Side-chain chemistry at the interface of a minibinder and a TNase-like domain

The target is a TNase-like domain-containing protein from Burkholderiales: MSGFRWVLWVPVLAGLTGAFAFSGTVTHVTDGDTVWVRPDGSRPVPVRLYGIDAPESCQAGGPEATEALATRVLRREVTVDSSAHDGYGRVVGTVWLRGEDIGAWLVAQGHAWSPGYRRANGPYADEERLARTRHRGLFAAPAIEPRQFRRDHGPCPRPPGKRQPATGR

The starting design is an 87-residue minibinder: QVPLVGLSPAEQREELYRRIPELARAIIATLRALGADEELRRFVAEHSDFFEEDEPDDDEEPDDLLQGEIFLQKKFRRFLREIAARR

Structure prediction before any mutation:
Amino acid sequence: MSGFRWVLWVPVLAGLTGAFAFSGTVTHVTDGDTVWVRPDGSRPVPVRLYGIDAPESCQAGGPEATEALATRVLRREVTVDSSAHDGYGRVVGTVWLRGEDIGAWLVAQGHAWSPGYRRANGPYADEERLARTRHRGLFAAPAIEPRQFRRDHGPCPRPPGKRQPATGR
Amino acid sequence: QVPLVGLSPAEQREELYRRIPELARAIIATLRALGADEELRRFVAEHSDFFEEDEPDDDEEPDDLLQGEIFLQKKFRRFLREIAARR
């Protein structure tokens, strides 16, 4: 009987082998849930924080979330627990600063939601509840979650300096 | 496993809709094989929507589906650690 138990585990473990951890310095913060991390001797890689959804850059709370994340992690060494790569090639994972889960911290401070998947609670539901109870940041007033904002508004506009001049010069 | 990089959003959704139920069913099969009845009961009660053929939500973004897949992977690793700790 014991031989069947290890055989049954092999296919599931193969499906879980995508996890990987690395350390590096945060060189750039794109928005409230995306950072760039430079591993020693390598180019920076984009990291999307798992389990959170921060406001879009043009959404209320977006600049505040970006600033909070940058103040916390920019130029600091972090550990990234990679879980996957998305369609843009970004690492999707958890970012740790000196043992602190930065996604959890952002949610607890009211800078991001932790949406669940379908009926499951999000991984930072406790932190979100704390932020709501304390009326922190996004949770101080009614707010639209980023998925609904994207549906209603589309992508945020590019900064004005990147558009072709209207005069056609 | 098929990488998502380079796939269109529609192709990413198709791949994730295929592999998420496969993972959920594999978790169920493994919990049964381990005799982990309480973990199995909780998993089925809490996460049945990962393996049922309900109406797909066409508004589900690929990033949201990927978050769901990662959630299942982390849940399963946690179950395995808990089971191993009881031995």

The target site combines a helical stretch (Trp9 to Thr17), a patch of strands and loops (Tyr50, Ser83, Ala84, Asp86, Val92), a loop bearing Tyr117, Arg118 and Arg119, and helical Arg147 and Arg150. The binder meets it with helix 3 and the acidic loop before it. None of these binders has been made or tested, so all structures and outcomes are computed predictions.

Each round alters the reference, the best design so far. Substituted residues belong to the binder, and the partners they contact belong to the target.

Round 1. In silico, the p.Leu4Ser + p.Ile70Met variant's affinity falls far below that of the reference, here the starting design. Ile70, in helix 3, lies against target Tyr50, Ser83, Ala84 and Val92. Methionine keeps Tyr50 and Val92 but trades Ser83 and Ala84 for Ser82, suggesting that a flexible, unbranched chain fits less well. Serine also loses loop residue Leu4's faint contact around target Asp86.

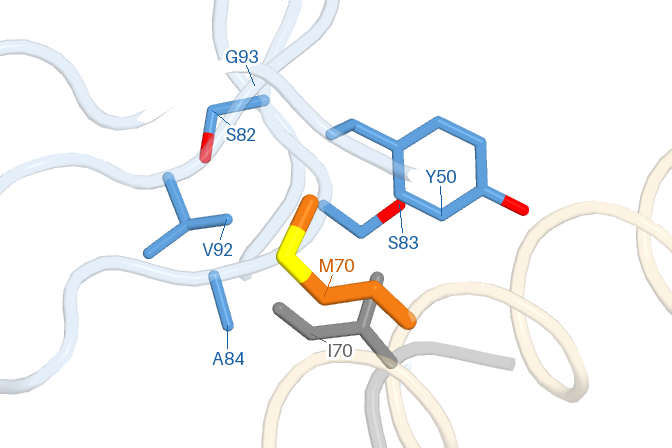
The p.Ile70Met substitution near target Tyr50, Ala84 and Val92, with the old side chain gray, the new one orange and target residues blue. In every panel, a dashed line is a polar contact in that particular model; the text counts only contacts that most of the models share.

Round 2. Predicted binding strength for p.Leu34Val + p.Asp63Thr + p.Ile70Leu is far lower than for the reference. No reliable complex emerges, leaving only the old contacts to interpret. Threonine cannot keep Asp63's salt bridge to target Arg90, and leucine shifts the branch point of Ile70, possibly spoiling its fit. Leu34, in helix 1, has no stable partner here.

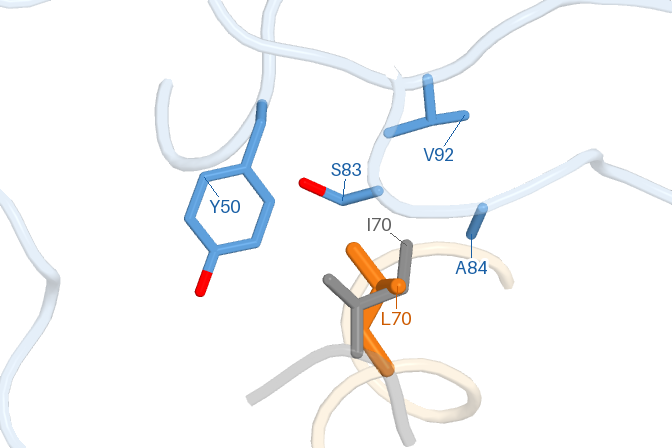
The p.Ile70Leu substitution with target Tyr50, Ser83, Ala84 and Val92.

Round 3. Once p.Val2Ile + p.Ala26Leu + p.Phe79Leu is made, the binder is expected to grip more tightly, and it becomes the reference. None of the new side chains holds a contact, and Ala26, in helix 1, only grazed target Val12. Binder Asp64 now rests against target Arg147, but the contacts do not really explain the gain.

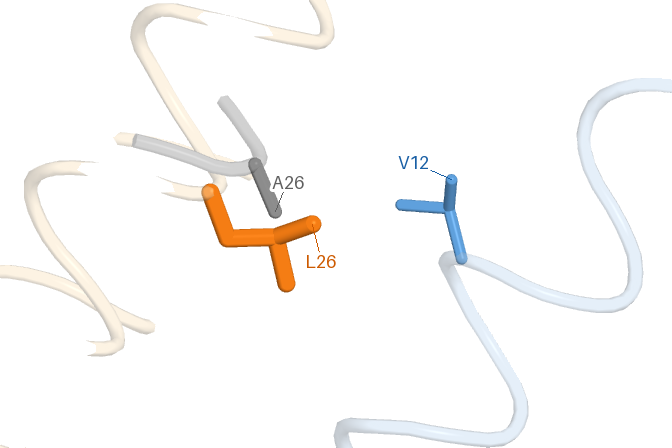
The p.Ala26Leu substitution with target Val12.

Round 4. The predicted effect of p.Gly6Gln + p.Ile70Val is much weaker binding. Valine, a carbon shorter than isoleucine, no longer reaches target Ala84, and Gln6 loses the glycine's light touch on target Gly87. The pose shifts, and binder Leu34 leaves target Trp9. An underfilled patch is a plausible cause, as is a stiffer N-terminal loop.

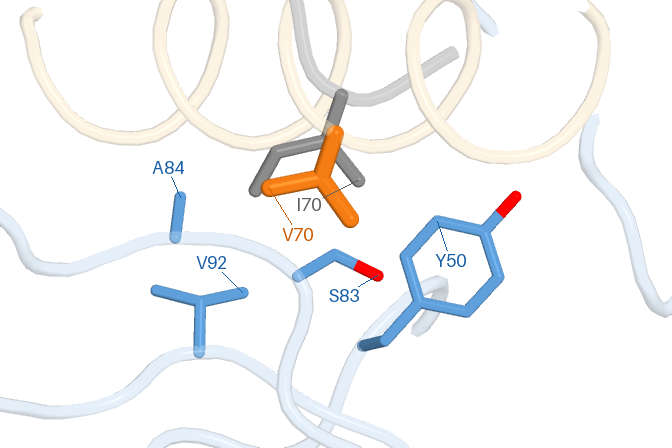
The p.Ile70Val substitution with target Tyr50, Ser83, Ala84 and Val92.

Round 5. The p.Val5Arg + p.Leu34Ser variant is built from the reference and is predicted to be much the weaker binder. Its placement is uncertain. In the reference, Leu34 covers target Trp9, which small, polar serine would do poorly. Arginine brings bulk and charge where Val5 skims target Asp86, Gly87 and Gly89. Either could be responsible.

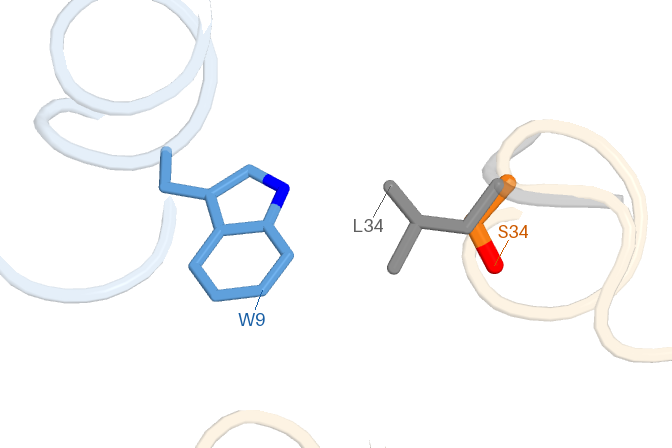
The p.Leu34Ser substitution, overlaid on the reference pose, with target Trp9.

Round 6. Where p.Ile70Asn + p.Lys74Leu is made, computed affinity drops steeply. No trustworthy binding mode is found. These residues sit one helical turn apart, and both originally lean on target Tyr50. Asparagine would put a polar amide on a largely nonpolar surface, probably at a cost, though leucine's share is unknown.

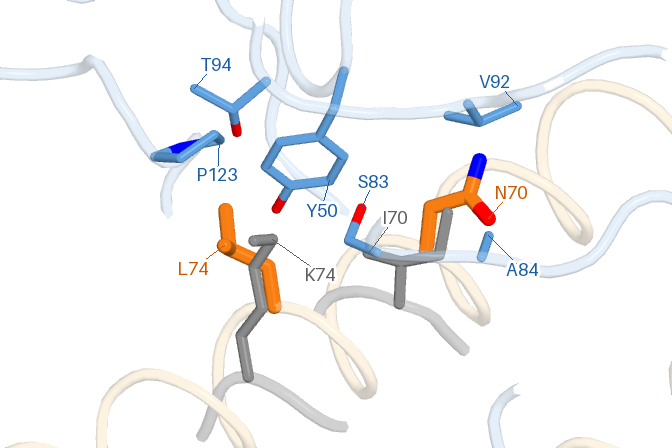
The p.Ile70Asn + p.Lys74Leu substitutions with target Tyr50, Ala84, Val92 and Thr94.

Round 7. In silico, the p.Ile20Glu + p.Ser48Gln + p.Lys74Gln variant's affinity declines relative to the reference. Glu20, in helix 1, gains a hydrogen bond to target Tyr117 and a salt bridge to Arg118. Gln74 keeps Tyr50 and hydrogen-bonds to Ser83, while Gln48 loses the serine's hydrogen bond to Arg119. New polar bonds may not repay the cost of shedding water.

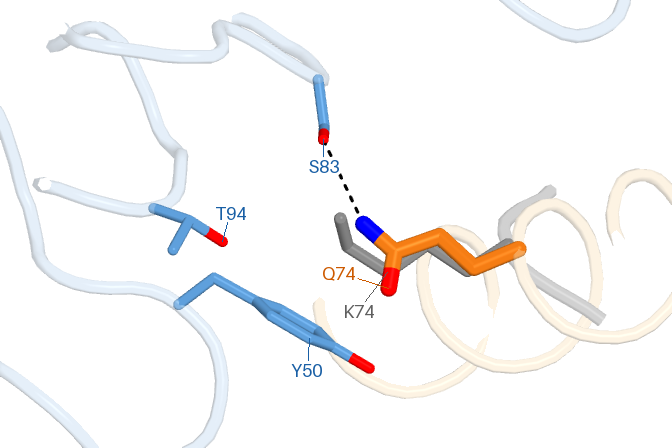
The p.Lys74Gln substitution with target Tyr50, Ser83 and Thr94.

Round 8. Modelled binding strength for p.Glu46Leu + p.Asp49Tyr + p.Asp63Thr seems level with the reference, which is retained. Loop residue Asp49 gives up its hydrogen bonds and its salt bridge to target Arg119, while tyrosine settles against Tyr117 and Ala120, perhaps compensating. Leu46 loses a marginal Arg119 contact. Thr63 forfeits salt bridges but ends a repulsion with target Asp86; its tolerance here points to the other substitutions in round 2.

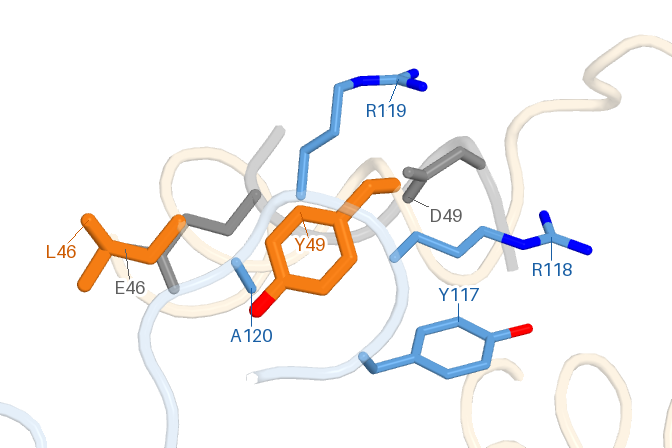
The p.Asp49Tyr + p.Glu46Leu substitutions with target Tyr117, Arg118, Arg119 and Ala120.

Round 9. Once p.Leu65Thr + p.Lys74Tyr is made, the binder is expected to hold the target far more loosely. The complex cannot be modelled reliably. Threonine offers target Tyr117 less nonpolar surface than Leu65 and suits helix 3 less well. A rigid ring at position 74 may also crowd target Tyr50.

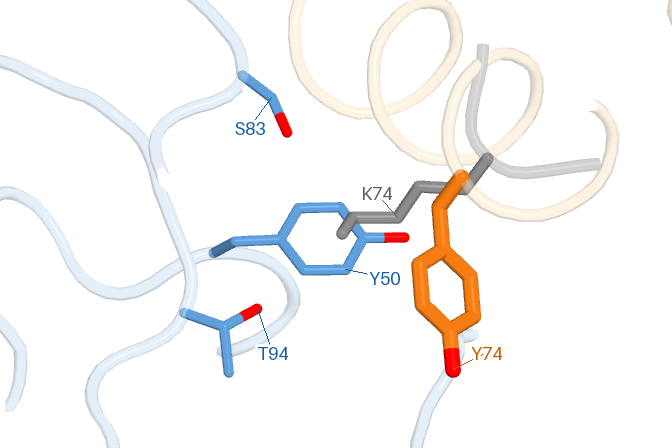
The p.Lys74Tyr substitution with target Tyr50, Ser83 and Thr94.

Round 10. The likely effect of p.Glu46Leu + p.Leu66Arg + p.Ile70Gln is that predicted binding gets much weaker. No dependable pose results. Leu46 is tolerated in round 8, so suspicion falls on helix 3. There Leu66 and Ile70 jointly cover target Ala84, and charged or polar replacements would remove that hydrophobic cover.

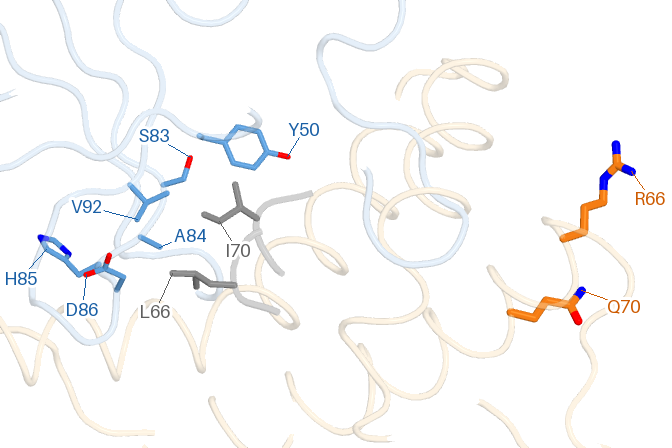
The p.Ile70Gln + p.Leu66Arg substitutions, overlaid on the reference pose, with target Tyr50, Ala84, Asp86 and Val92.

Round 11. The p.Thr30Glu + p.Gln67Met + p.Ile70Val variant, built from the reference, is computed to be the weaker binder. Met67 stays on target Tyr50 but cannot make glutamine's hydrogen bond to the Gly51 backbone. Val70 again misses Ala84, and now Val92 too. Glu30, in helix 1, reaches target Trp9, evidently without offsetting the losses.

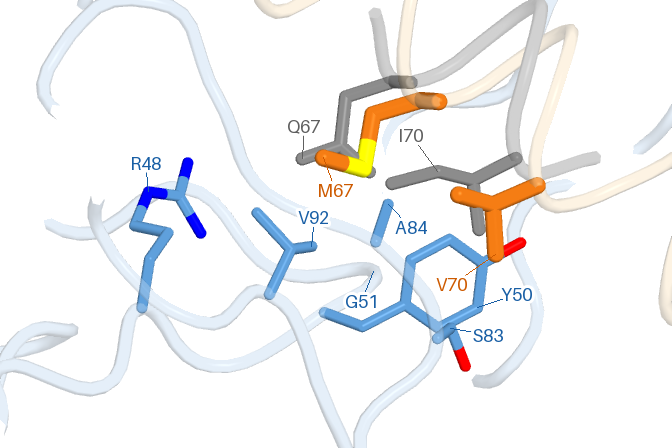
The p.Ile70Val + p.Gln67Met substitutions with target Tyr50, Gly51, Ala84 and Val92.

Round 12. Where p.Pro21Ala + p.Arg81Glu is made, predicted affinity climbs, giving a new reference. Neither position holds a target contact before or after. Elsewhere, binder Val5 settles on target Gly87 and binder Asp49 bonds to the Ala120 backbone. The benefit is presumably indirect: alanine may steady helix 1, and glutamate in helix 3 may suit an arginine-rich target.

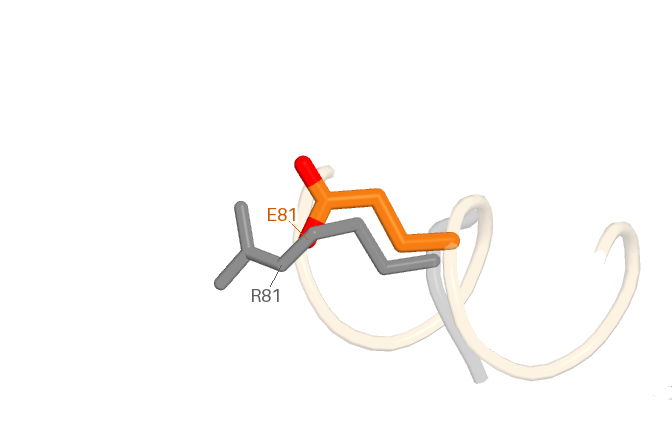
The p.Arg81Glu substitution, with no target residue near enough to draw.

Round 13. In silico, the p.Glu55Lys + p.Asp64Gln + p.Leu66Tyr variant's affinity falls below the reference's. Lys55 loses the glutamate's slight contact with target Arg118, and Gln64 lacks the aspartate's salt bridge to Arg147. Tyr66 leaves Ala84 for His85 and Val92, hydrogen-bonding to the His85 backbone. The acidic loop's pairings rearrange, so no single cause stands out.

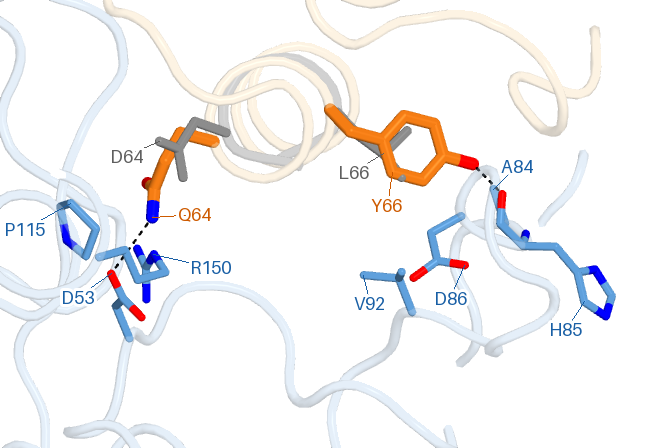
The p.Leu66Tyr + p.Asp64Gln substitutions with target Asp53, Ala84, His85 and Val92.

Round 14. Predicted binding strength for p.Phe50Glu + p.Glu55Asp + p.Ile83Glu is far lower than for the reference. The binder cannot be placed with assurance. Glutamate removes the ring that loop residue Phe50 lays against target Tyr117, a likely cost. Glu55 only brushes Arg118, and Ile83 has no stable partner, though a charge there could disturb helix 3.

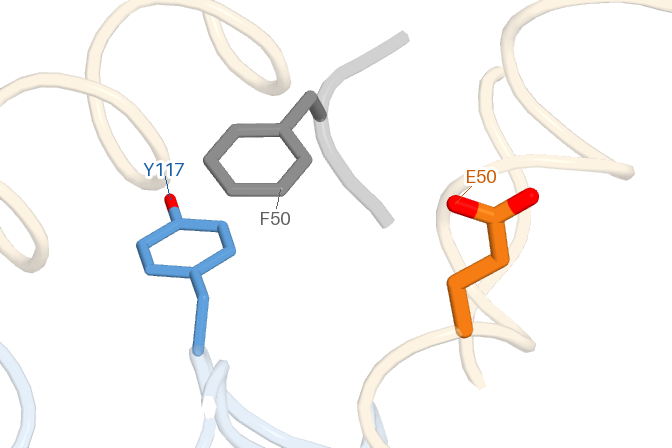
The p.Phe50Glu substitution, overlaid on the reference pose, with target Tyr117.

Round 15. Once p.Asp58Glu + p.Asp64Ala + p.Gly68Ala is made, the binder is expected to grip more tightly, and it becomes the reference. Ala68 presses on target Tyr117, which glycine hardly reached, and may stiffen helix 3. Ala64 sheds both the Arg147 salt bridge and a repulsion with target Asp53, while binder Asp57 and Glu60 take over Arg147. Glu58, like Asp58, has no stable partner. Relieving that repulsion is probably not the whole story, since Gln64 also removes the charge in round 13.

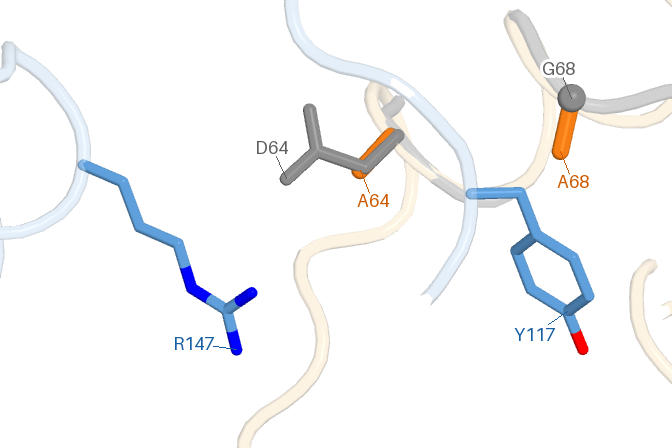
The p.Asp64Ala + p.Gly68Ala substitutions with target Tyr117 and Arg147.

Round 16. The predicted effect of p.Leu34Met + p.Glu55His + p.Lys74Ile is that binding gets neither stronger nor weaker, so the reference stands. Met34 still covers target Trp9, and Ile74 still rests on Tyr50, suggesting that lysine's charge is dispensable. His55 gains a backbone hydrogen bond to target Arg118, while the acidic loop loses its bridges to Arg147.

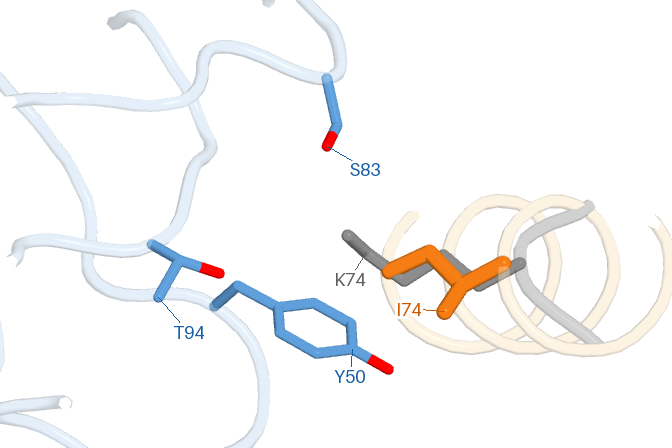
The p.Lys74Ile substitution with target Tyr50, Ser83 and Thr94.

The overall best is the round 15 design, which carries the substitutions of rounds 3, 12 and 15 and is predicted to bind far better than the start, with a confidently modelled interface: QIPLVGLSPAEQREELYRRIAELARLIIATLRALGADEELRRFVAEHSDFFEEDEPDEDEEPDALLQAEIFLQKKFRRLLEEIAARR

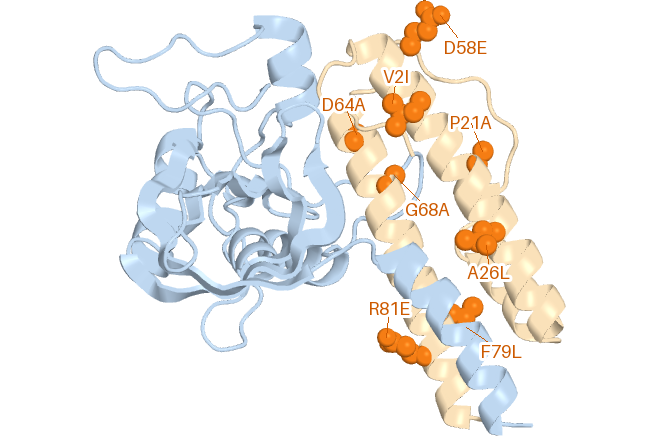
The whole final complex, with the target pale blue, the binder pale orange and side chains that differ from the start as orange spheres.

The predictions favor a binder whose helix 3 covers target Tyr50, Ala84 and Val92 with isoleucine at position 70, flanked by Leu66 and hydrogen-bonding Gln67. Every variant replacing Ile70 fares worse, though always alongside other substitutions. Position 74 appears to accept lysine or isoleucine against Tyr50. Target Tyr117 seems to want nonpolar partners, here Phe50 and Ala68, as does Trp9, which receives leucine or methionine at position 34 along with binder Leu80, Ile83 and Ala84.

Around these patches, the predictions favor acidic loop residues facing target Arg119, Arg147 and Arg150, although individual salt bridges look exchangeable. They also favor alanine at binder positions 21 and 64, within the combinations tried. They disfavor reshaping Ile70, putting polar or charged groups at positions 34, 50, 66 or 70, and assuming that an added hydrogen bond makes up for lost packing.